# Shaping a minibinder against an IPExxxVDY family protein

The target is an IPExxxVDY family protein from Flavobacteriaceae, possibly a single domain of it: MQIHSLTLDDFSSSNYSLIGIHSTVEDYRLAYFLNLHLQLNLKRSKLDIDLKRKGIDAFFSLYEFTHNTTENSWYLISNYHKNKVVGNNLSLFSESQTVTYLLPERKKVDYFLKLEGDFNSVIINQTIEKINKISQVITSYSIDTNKLKSKESLIF

The starting design is a 70-residue minibinder: MSAREEAERAYERAKSIIIKALGEEGFEELLEQFGVPPEAAEKPPEEFSQDDLEFLGEMLMEMFREYRAQ

Backbone model:
């Protein structure tokens, strides 16, 4: 394996792990519960994830925390954005454009937790177990990023 | 005094402590840093369940502690 090849290919698929979280609570409440149960310090990023898709701007909330000593990074990402119907004849598309998903192939996932750095499968499974103990979380599970069609949306 | 009334007072005390320490602008910065919408903090306590009041009071004090530690 060449260093350049590893660097280029790993930016989009192997440089992070992804956990899907099903929860109906608001993003700031989930961030608080994750901080409590995983001992993190997620804070709201000043820059939402900005997505332009077929002329529609969508913004997805982002919380982030980077561990000072390991430089491992944690990101809590909303999967949907509720659009306000604005503009002239955009009402023709209002039903299909009232909700925009960051990953449309995973519409049932409410939030993603992205883990960047040295996270092995043992750590990922332990993280999922801790998240599943949060009473406000319905379920969580690992997502195979190699099967995602929209994974470029997770590069920010 | 009911458990709900205790939760309301704890919640309002948490807000008061933070506002006295940081001022109104500092409280707004705290909410923004943690992504809490302002209307969630402006709701009358009567609109919250007892569980929500206990949660919000605890969350606000923890956010305040971490904000000061930065």
């Amino acid at each position: 394996m060449q260093i350049h090849s590893l660097t280029l290919d790993d930016f989009s698929s192997s440089n992070y792990s992804l956990i899907g979280i099903h929860s109906t609570v608001e993003d700031y409440r989930l961030a608080y519960f994750l901080n409590l149960h995983l001992q993190l310090n997620l804070k709201r990023s000043k820059l939402d994830i900005d997505l332009k898709r077929k002329g529609i701007d969508a913004f997805f909330s982002l919380y982030e925390f980077t561990h000072n000593t390991t430089e491992n990074s944690w990101y809590l990402i909303s999967n949907y954005h509720k659009n306000k119907v604005v503009g002239n004849n955009l009402s023709l598309f209002s039903e299909s454009q009232t909700v925009t998903y960051l990953l449309p192939e995973r519409k049932k996932v409410d939030y993603f937790l992205k883990l960047e750095g040295d996270f092995n499968s043992v750590i990922i499974n332990q993280t999922i177990e801790k998240i599943n103990k949060i009473s406000q979380v319905i379920t969580s599970y690992s997502i195979d990023t190699n099967k995602l069609k929209s994974k470029e949306s997770l590069i920010f | 005094m009911s458990a709900r009334e205790e939760a309301e007072r704890a919640y309002e005390r948490a807000k008061s402590i933070i506002i006295k320490a940081l001022g109104e602008e500092g409280f707004e910065e705290l909410l923004e840093q943690f992504g809490v919408p302002p209307e969630a903090a402006e709701k009358p306590p009567e609109e919250f369940s007892q569980d929500d009041l206990e949660f919000l009071g605890e969350m606000l004090m923890e956010m305040f502690r971490e904000y000061r530690a930065q």

The target site has a helical part, carrying Tyr28, Arg29, Tyr32, Phe33, Asn35 and Leu36, and a loop that includes Leu40, Lys43 and Arg44. A strand contributes Tyr63. The surface thus mixes aromatic rings with positive charges.

Each step mutates the reference, meaning the best design so far. Every structure and binding effect described here comes from computation, not measurement.

## Around the target's aromatic rings

Step 1 introduces Phe34Gly+Met59Glu, and predicted binding is weaker. In the starting design, binder Phe34 rests against target Lys43 and makes a backbone hydrogen bond to Tyr63, while binder Met59 lies across target Tyr28 and Tyr32. The variant cannot be placed reliably on the target. Glycine may loosen helix 2, or glutamate may sit poorly against the rings.

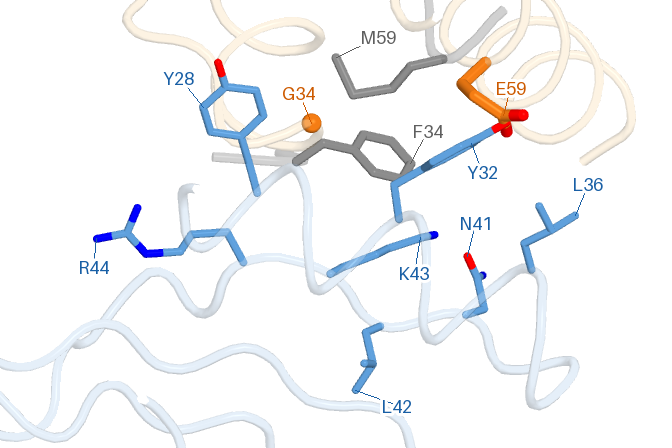
Phe34Gly+Met59Glu overlaid on the reference pose near Tyr28, Tyr32 and Lys43, with old side chains gray, new ones orange and target residues blue. Dashes in these pictures mark polar contacts in a single prediction; a bond that most other predictions lack is treated as absent in the text.

In step 2, Phe55Leu is predicted to be damaging. Phe55, on binder helix 4, nestles against target Arg29, Tyr32 and Phe33, whereas the variant has no dependable pose. Leucine is also hydrophobic, so the ring's size or flat face probably matters.

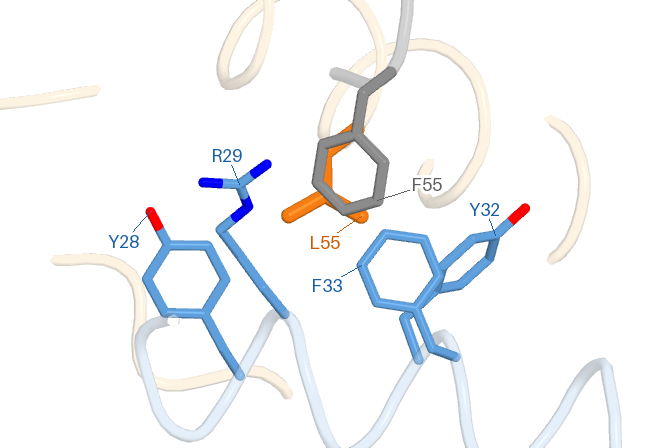
Phe55Leu beside target Tyr28, Arg29, Tyr32 and Phe33.

Val36Met+Glu62Leu, step 3, weakens predicted binding. Val36, in a binder loop, contacts target Tyr28, and Glu62 on helix 4 leans on target Tyr32. The new contacts are uncertain, and neither mutation can be blamed alone.

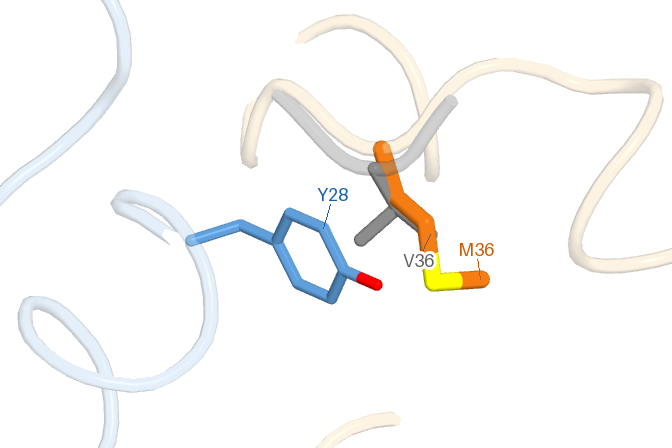
Val36Met next to target Tyr28.

Step 4 tries Val36Ser+Ala40Ile, which is predicted to be damaging. Binder Val36 and, marginally, Ala40 on helix 3 both meet target Tyr28. No convincing complex emerges for the variant, though serine would offer that ring less nonpolar surface than valine does.

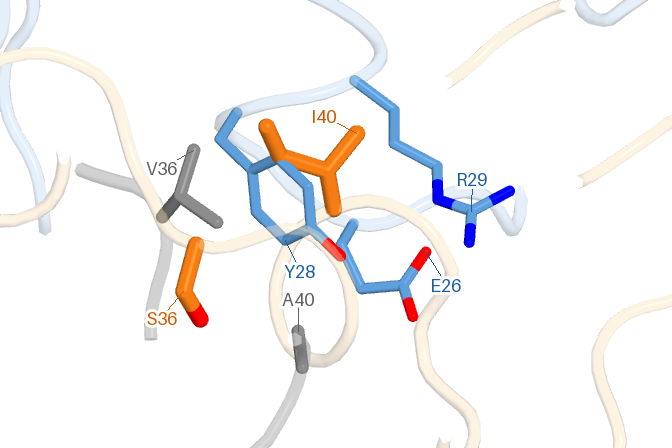
Val36Ser+Ala40Ile overlaid on the reference pose, with target Glu26, Tyr28 and Arg29.

With Gly35Gln+Phe55Tyr in step 5, predicted binding is weaker. The binder's loop residue Gly35 only grazes target Tyr28, Arg44 and Tyr63, and the variant's placement is unresolved. The loop may need glycine's backbone freedom, or the added hydroxyl at position 55 may fit poorly among target Arg29, Tyr32 and Phe33.

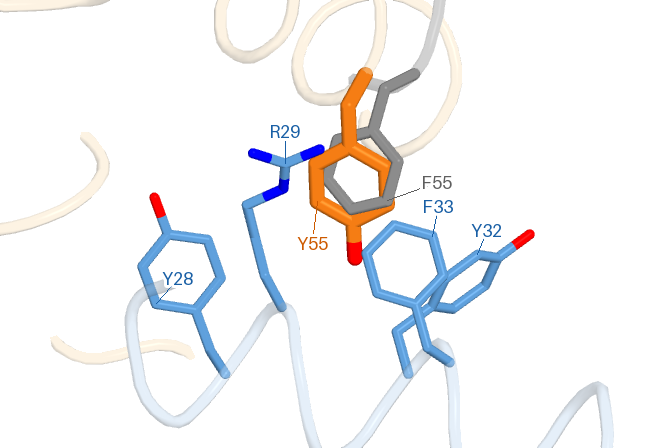
Phe55Tyr among target Tyr28, Arg29, Tyr32 and Phe33.

Step 6, Phe34Glu+Phe55Tyr, is also predicted to be damaging. Glutamate could in principle pair with target Lys43, where binder Phe34 rests, but no reliable pose supports this. Tyr55 appears in two weaker variants, which casts suspicion on it without isolating its effect.

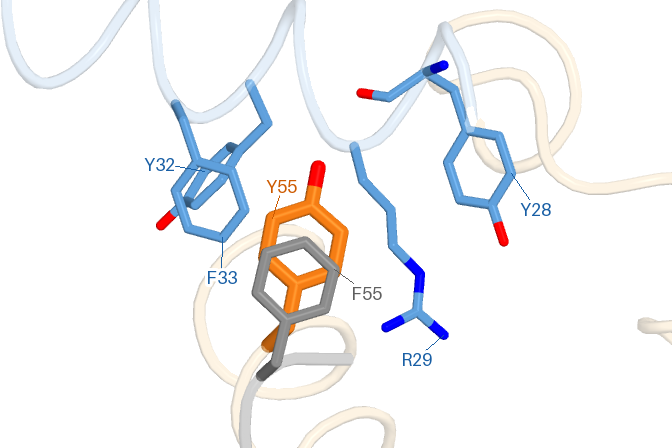
Phe55Tyr superimposed on the reference pose, with target Tyr28, Arg29, Tyr32 and Phe33.

## The target loop and its neighbours

Step 7 makes Glu66Arg, and predicted binding is much stronger. Glu66, on binder helix 4, hardly reaches target Asn41. Arginine instead hydrogen-bonds to the backbone of target Leu40, and binder Glu62 gains contact with target Leu36. A long hydrogen-bond donor can engage backbone carbonyls as glutamate cannot, which plausibly anchors this end of the helix. This variant becomes the reference.

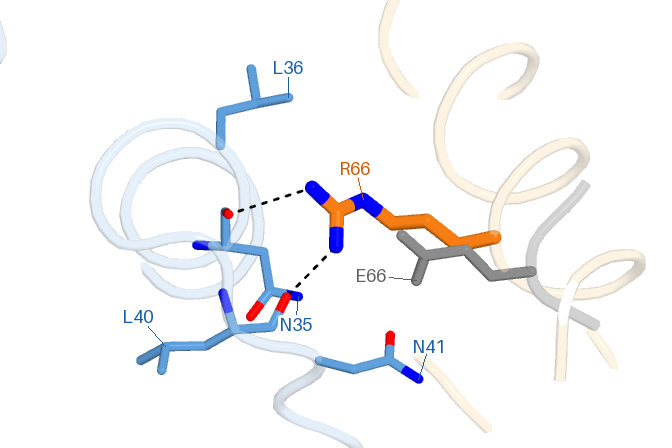
Glu66Arg with target Asn35, Leu36, Leu40 and Asn41.

In step 8, Glu32Asp+Met59Phe gives weaker predicted binding. Either acid at binder position 32 only brushes target Arg44. Phe59 keeps methionine's contact with target Tyr32 but loses Tyr28. Binder Phe34, Phe55 and Met63 pick up contacts with target Lys43, Tyr28 and Tyr32 respectively, so added contacts need not mean a better design.

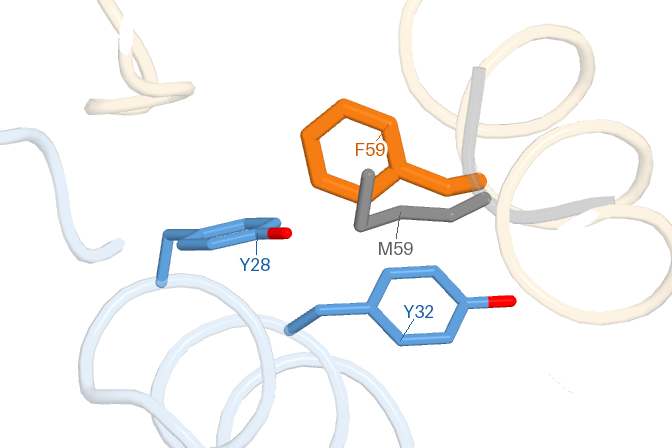
Met59Phe beside target Tyr28 and Tyr32.

Ala40Ile+Gln70Asp, step 9, is predicted to be advantageous. Binder Ile40, like alanine, only skims target Tyr28. At the binder's C-terminus, Asp70 gives up glutamine's hydrogen bond to target Lys43 and sits loosely by Asn41 and Lys43. Packing against that lysine passes from binder Gln33 to Phe34. These contacts do not explain the gain, although negative charge near the lysine may help. Both mutations are carried forward.

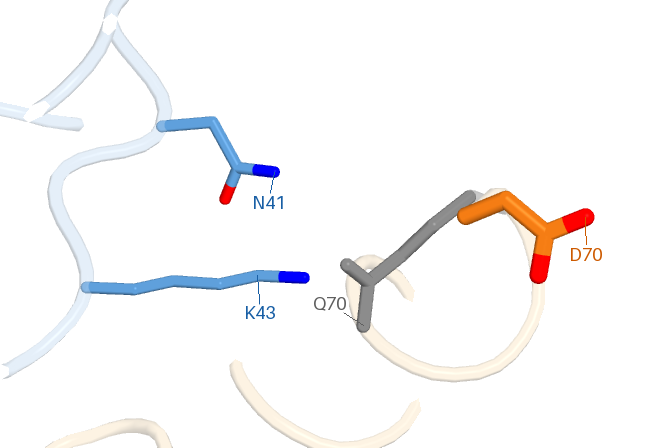
Gln70Asp near target Asn41 and Lys43.

Step 10 introduces Gln33Tyr+Phe34Leu, and predicted binding is much weaker. On binder helix 2, Tyr33 retains the backbone hydrogen bond with target Arg44 and takes over contact with Lys43, leaving Leu34 scarcely engaged. Helix 4 gains contacts with target Tyr28, Arg29 and Tyr32, but its Glu62 and Arg66 no longer pack against target Leu36 and Asn35. This mixed exchange does not readily account for so large a loss.

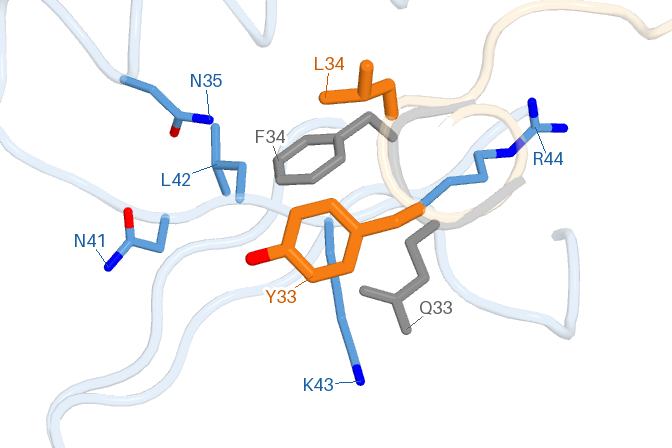
Gln33Tyr+Phe34Leu facing target Asn35, Asn41, Leu42, Lys43 and Arg44.

In step 11, Gly35Ser+Arg66Leu is predicted to be severely damaging. In the reference, binder Arg66 lies against target Asn35 and hydrogen-bonds to the backbones of Asn35 and Leu40. The variant lacks a trustworthy pose. Leucine cannot make those bonds, an explanation consistent with step 7, though losing the loop glycine may contribute.

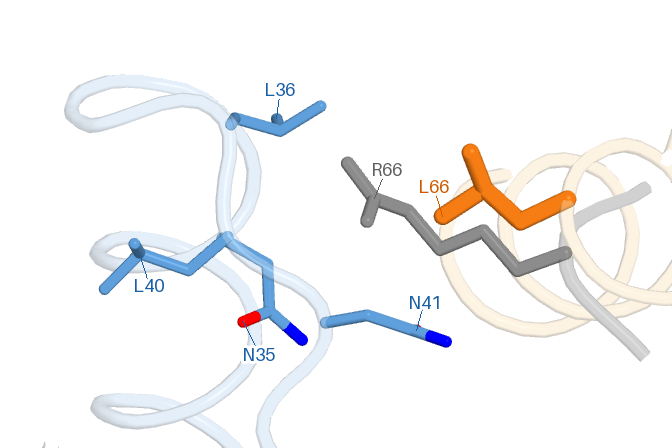
Arg66Leu overlaid on the reference pose, with target Asn35, Leu36, Leu40 and Asn41.

## Along binder helices 2 and 4

Step 12 combines Gln33Glu+Glu62Leu, with weaker predicted binding. Binder Glu33 keeps the backbone bond to target Arg44 and adds packing and a salt bridge with Lys43. Leu62 holds target Tyr32 but loses Leu36, and binder Arg66 stops packing against target Asn35. A new salt bridge is evidently no guarantee of a net gain.

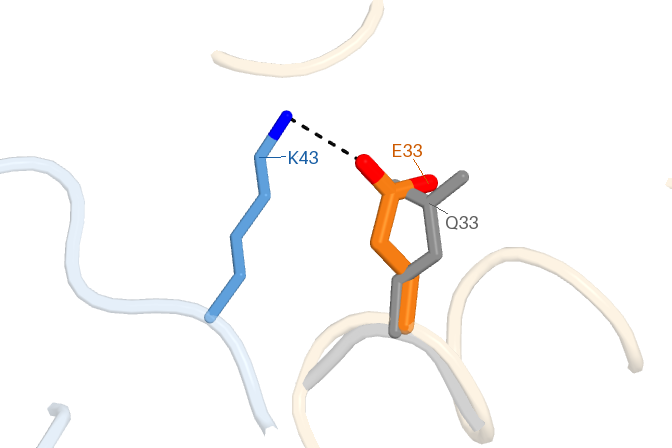
Gln33Glu next to target Lys43.

Phe55Gln+Glu62Met, step 13, is predicted to be damaging. Binder Gln55 hydrogen-bonds to target Arg29 and still touches Phe33, but the former ring's packing against Arg29 and Tyr32 is gone. Met62 preserves glutamate's contacts with target Tyr32 and Leu36, while binder Arg66 loses its packing against Asn35. The missing ring is a likely cause, though this pair does not isolate it.

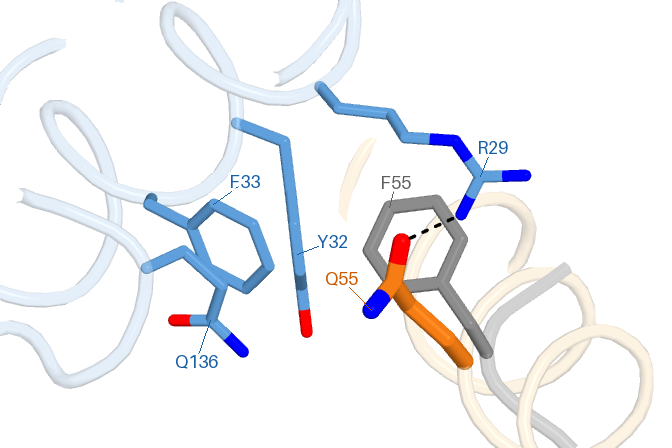
Phe55Gln with target Arg29, Tyr32, Phe33 and Gln136.

Step 14 introduces Phe34Ala+Phe48Leu, and predicted binding is stronger. Binder Ala34 leaves target Lys43 to Gln33, and loop position 48 has no persistent target contact before or after. Binder Asp51 gains a salt bridge with target Arg29, and Phe55 reaches target Tyr28. Meanwhile binder Met59, Glu62 and Arg66 lose packing against target Tyr28, Leu36 and Asn35 respectively, so similar losses in earlier steps need not explain those outcomes. Less bulk may let the binder settle differently, but the credit belongs to the pair, which enters the reference.

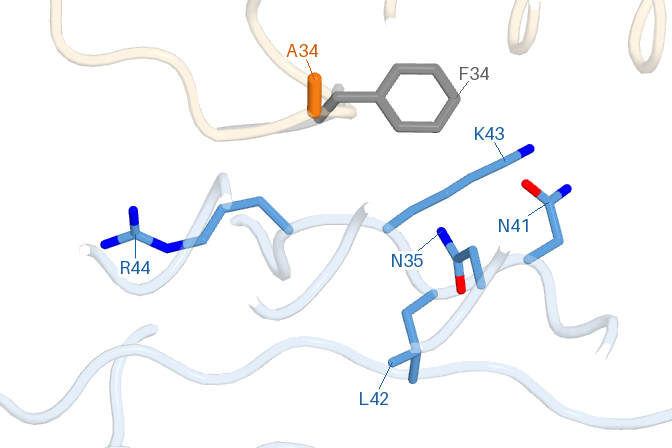
Phe34Ala near target Asn35, Asn41, Leu42, Lys43 and Arg44.

Step 15 applies Phe55Leu to this reference, and predicted binding is much weaker. Leucine touches the same target residues as phenylalanine: Tyr28, Arg29, Tyr32 and Phe33. However, binder Asp51 loses its salt bridge to Arg29, and binder Glu58 loses both its hydrogen bond and its packing with Tyr32. The ring seems to support the geometry of neighbouring contacts as well as making its own.

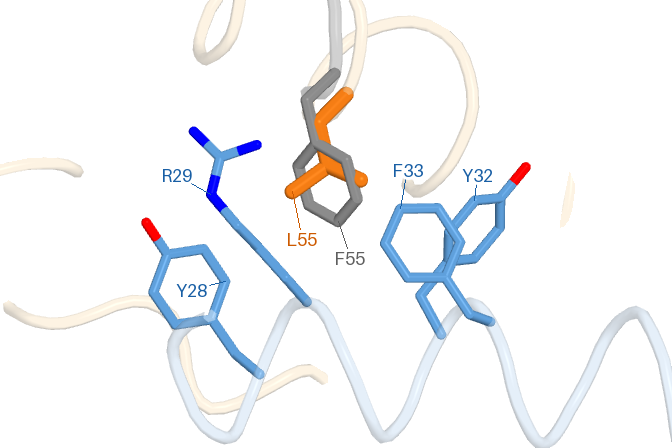
Phe55Leu against target Tyr28, Arg29, Tyr32 and Phe33.

In step 16, Ala34Ser is predicted to be tolerated, with no clear change. Both binder residues graze target Tyr28 and Tyr63, and only alanine also brushes Arg44. A small side chain here apparently contributes little directly. The reference keeps alanine.

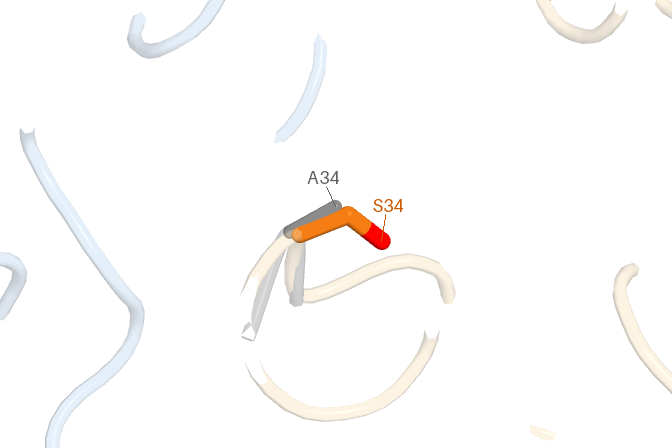
Ala34Ser on the binder, with no target residue near enough to be drawn.

Glu58Pro, step 17, leaves predicted binding about the same. Binder Glu58 lies against target Tyr32 and hydrogen-bonds to it, whereas proline makes only slight contact. That bond therefore looks dispensable, and its loss alone is unlikely to explain step 15. Proline usually strains a helix, and the contacts do not show why it is tolerated here. Glu58 stays.

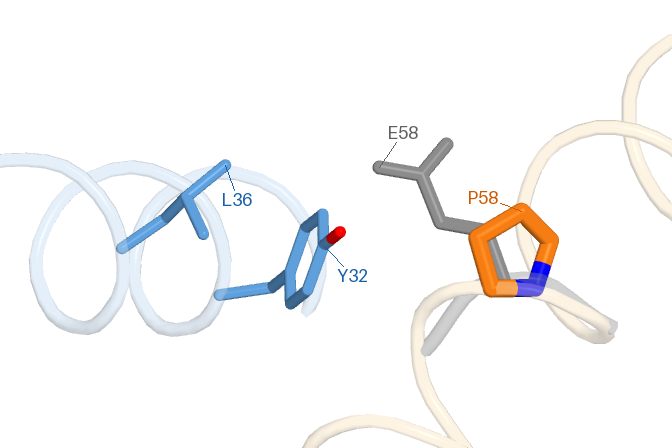
Glu58Pro beside target Tyr32 and Leu36.

## The interface as a whole

The best design is the step 14 variant, which differs from the start by Phe34Ala+Ala40Ile+Phe48Leu+Glu66Arg+Gln70Asp. It has a confidently modelled interface and much stronger predicted binding than the starting design.

Its sequence is: MSAREEAERAYERAKSIIIKALGEEGFEELLEQAGVPPEIAEKPPEELSQDDLEFLGEMLMEMFRRYRAD

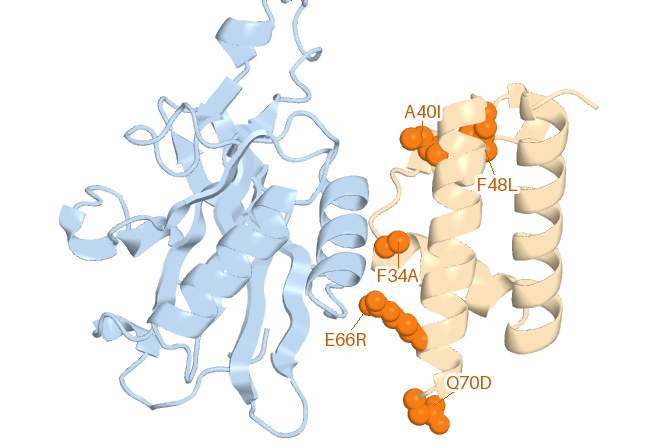
The whole final complex, with the target pale blue, the binder pale orange and side chains that differ from the start as orange spheres.

The predictions most clearly favor two residues on binder helix 4. Position 55 calls for phenylalanine, whose ring fits among target Tyr28, Arg29, Tyr32 and Phe33. Position 66 calls for arginine, which donates hydrogen bonds to the target backbone at Asn35 and Leu40.

Around these anchors, binder Asp51 and Asp52 pair with target Arg29, while binder Glu58, Met59 and Glu62 cover target Tyr32, with some latitude at position 58. The binder's nonpolar Val36, Pro37 and Ile40 gather around target Tyr28. Binder Gln33 lies against target Lys43 and bonds backbone to backbone with Arg44, and a small residue, alanine or serine, suits the adjacent binder position 34.

The predictions argue against leucine at binder position 55 and against giving up Arg66. More tentatively, since the evidence comes from paired mutations, they disfavor tyrosine or glutamine at 55, glutamate or phenylalanine at 59, hydrophobic replacements for Glu62, and changes to the loop residues Gly35 and Val36.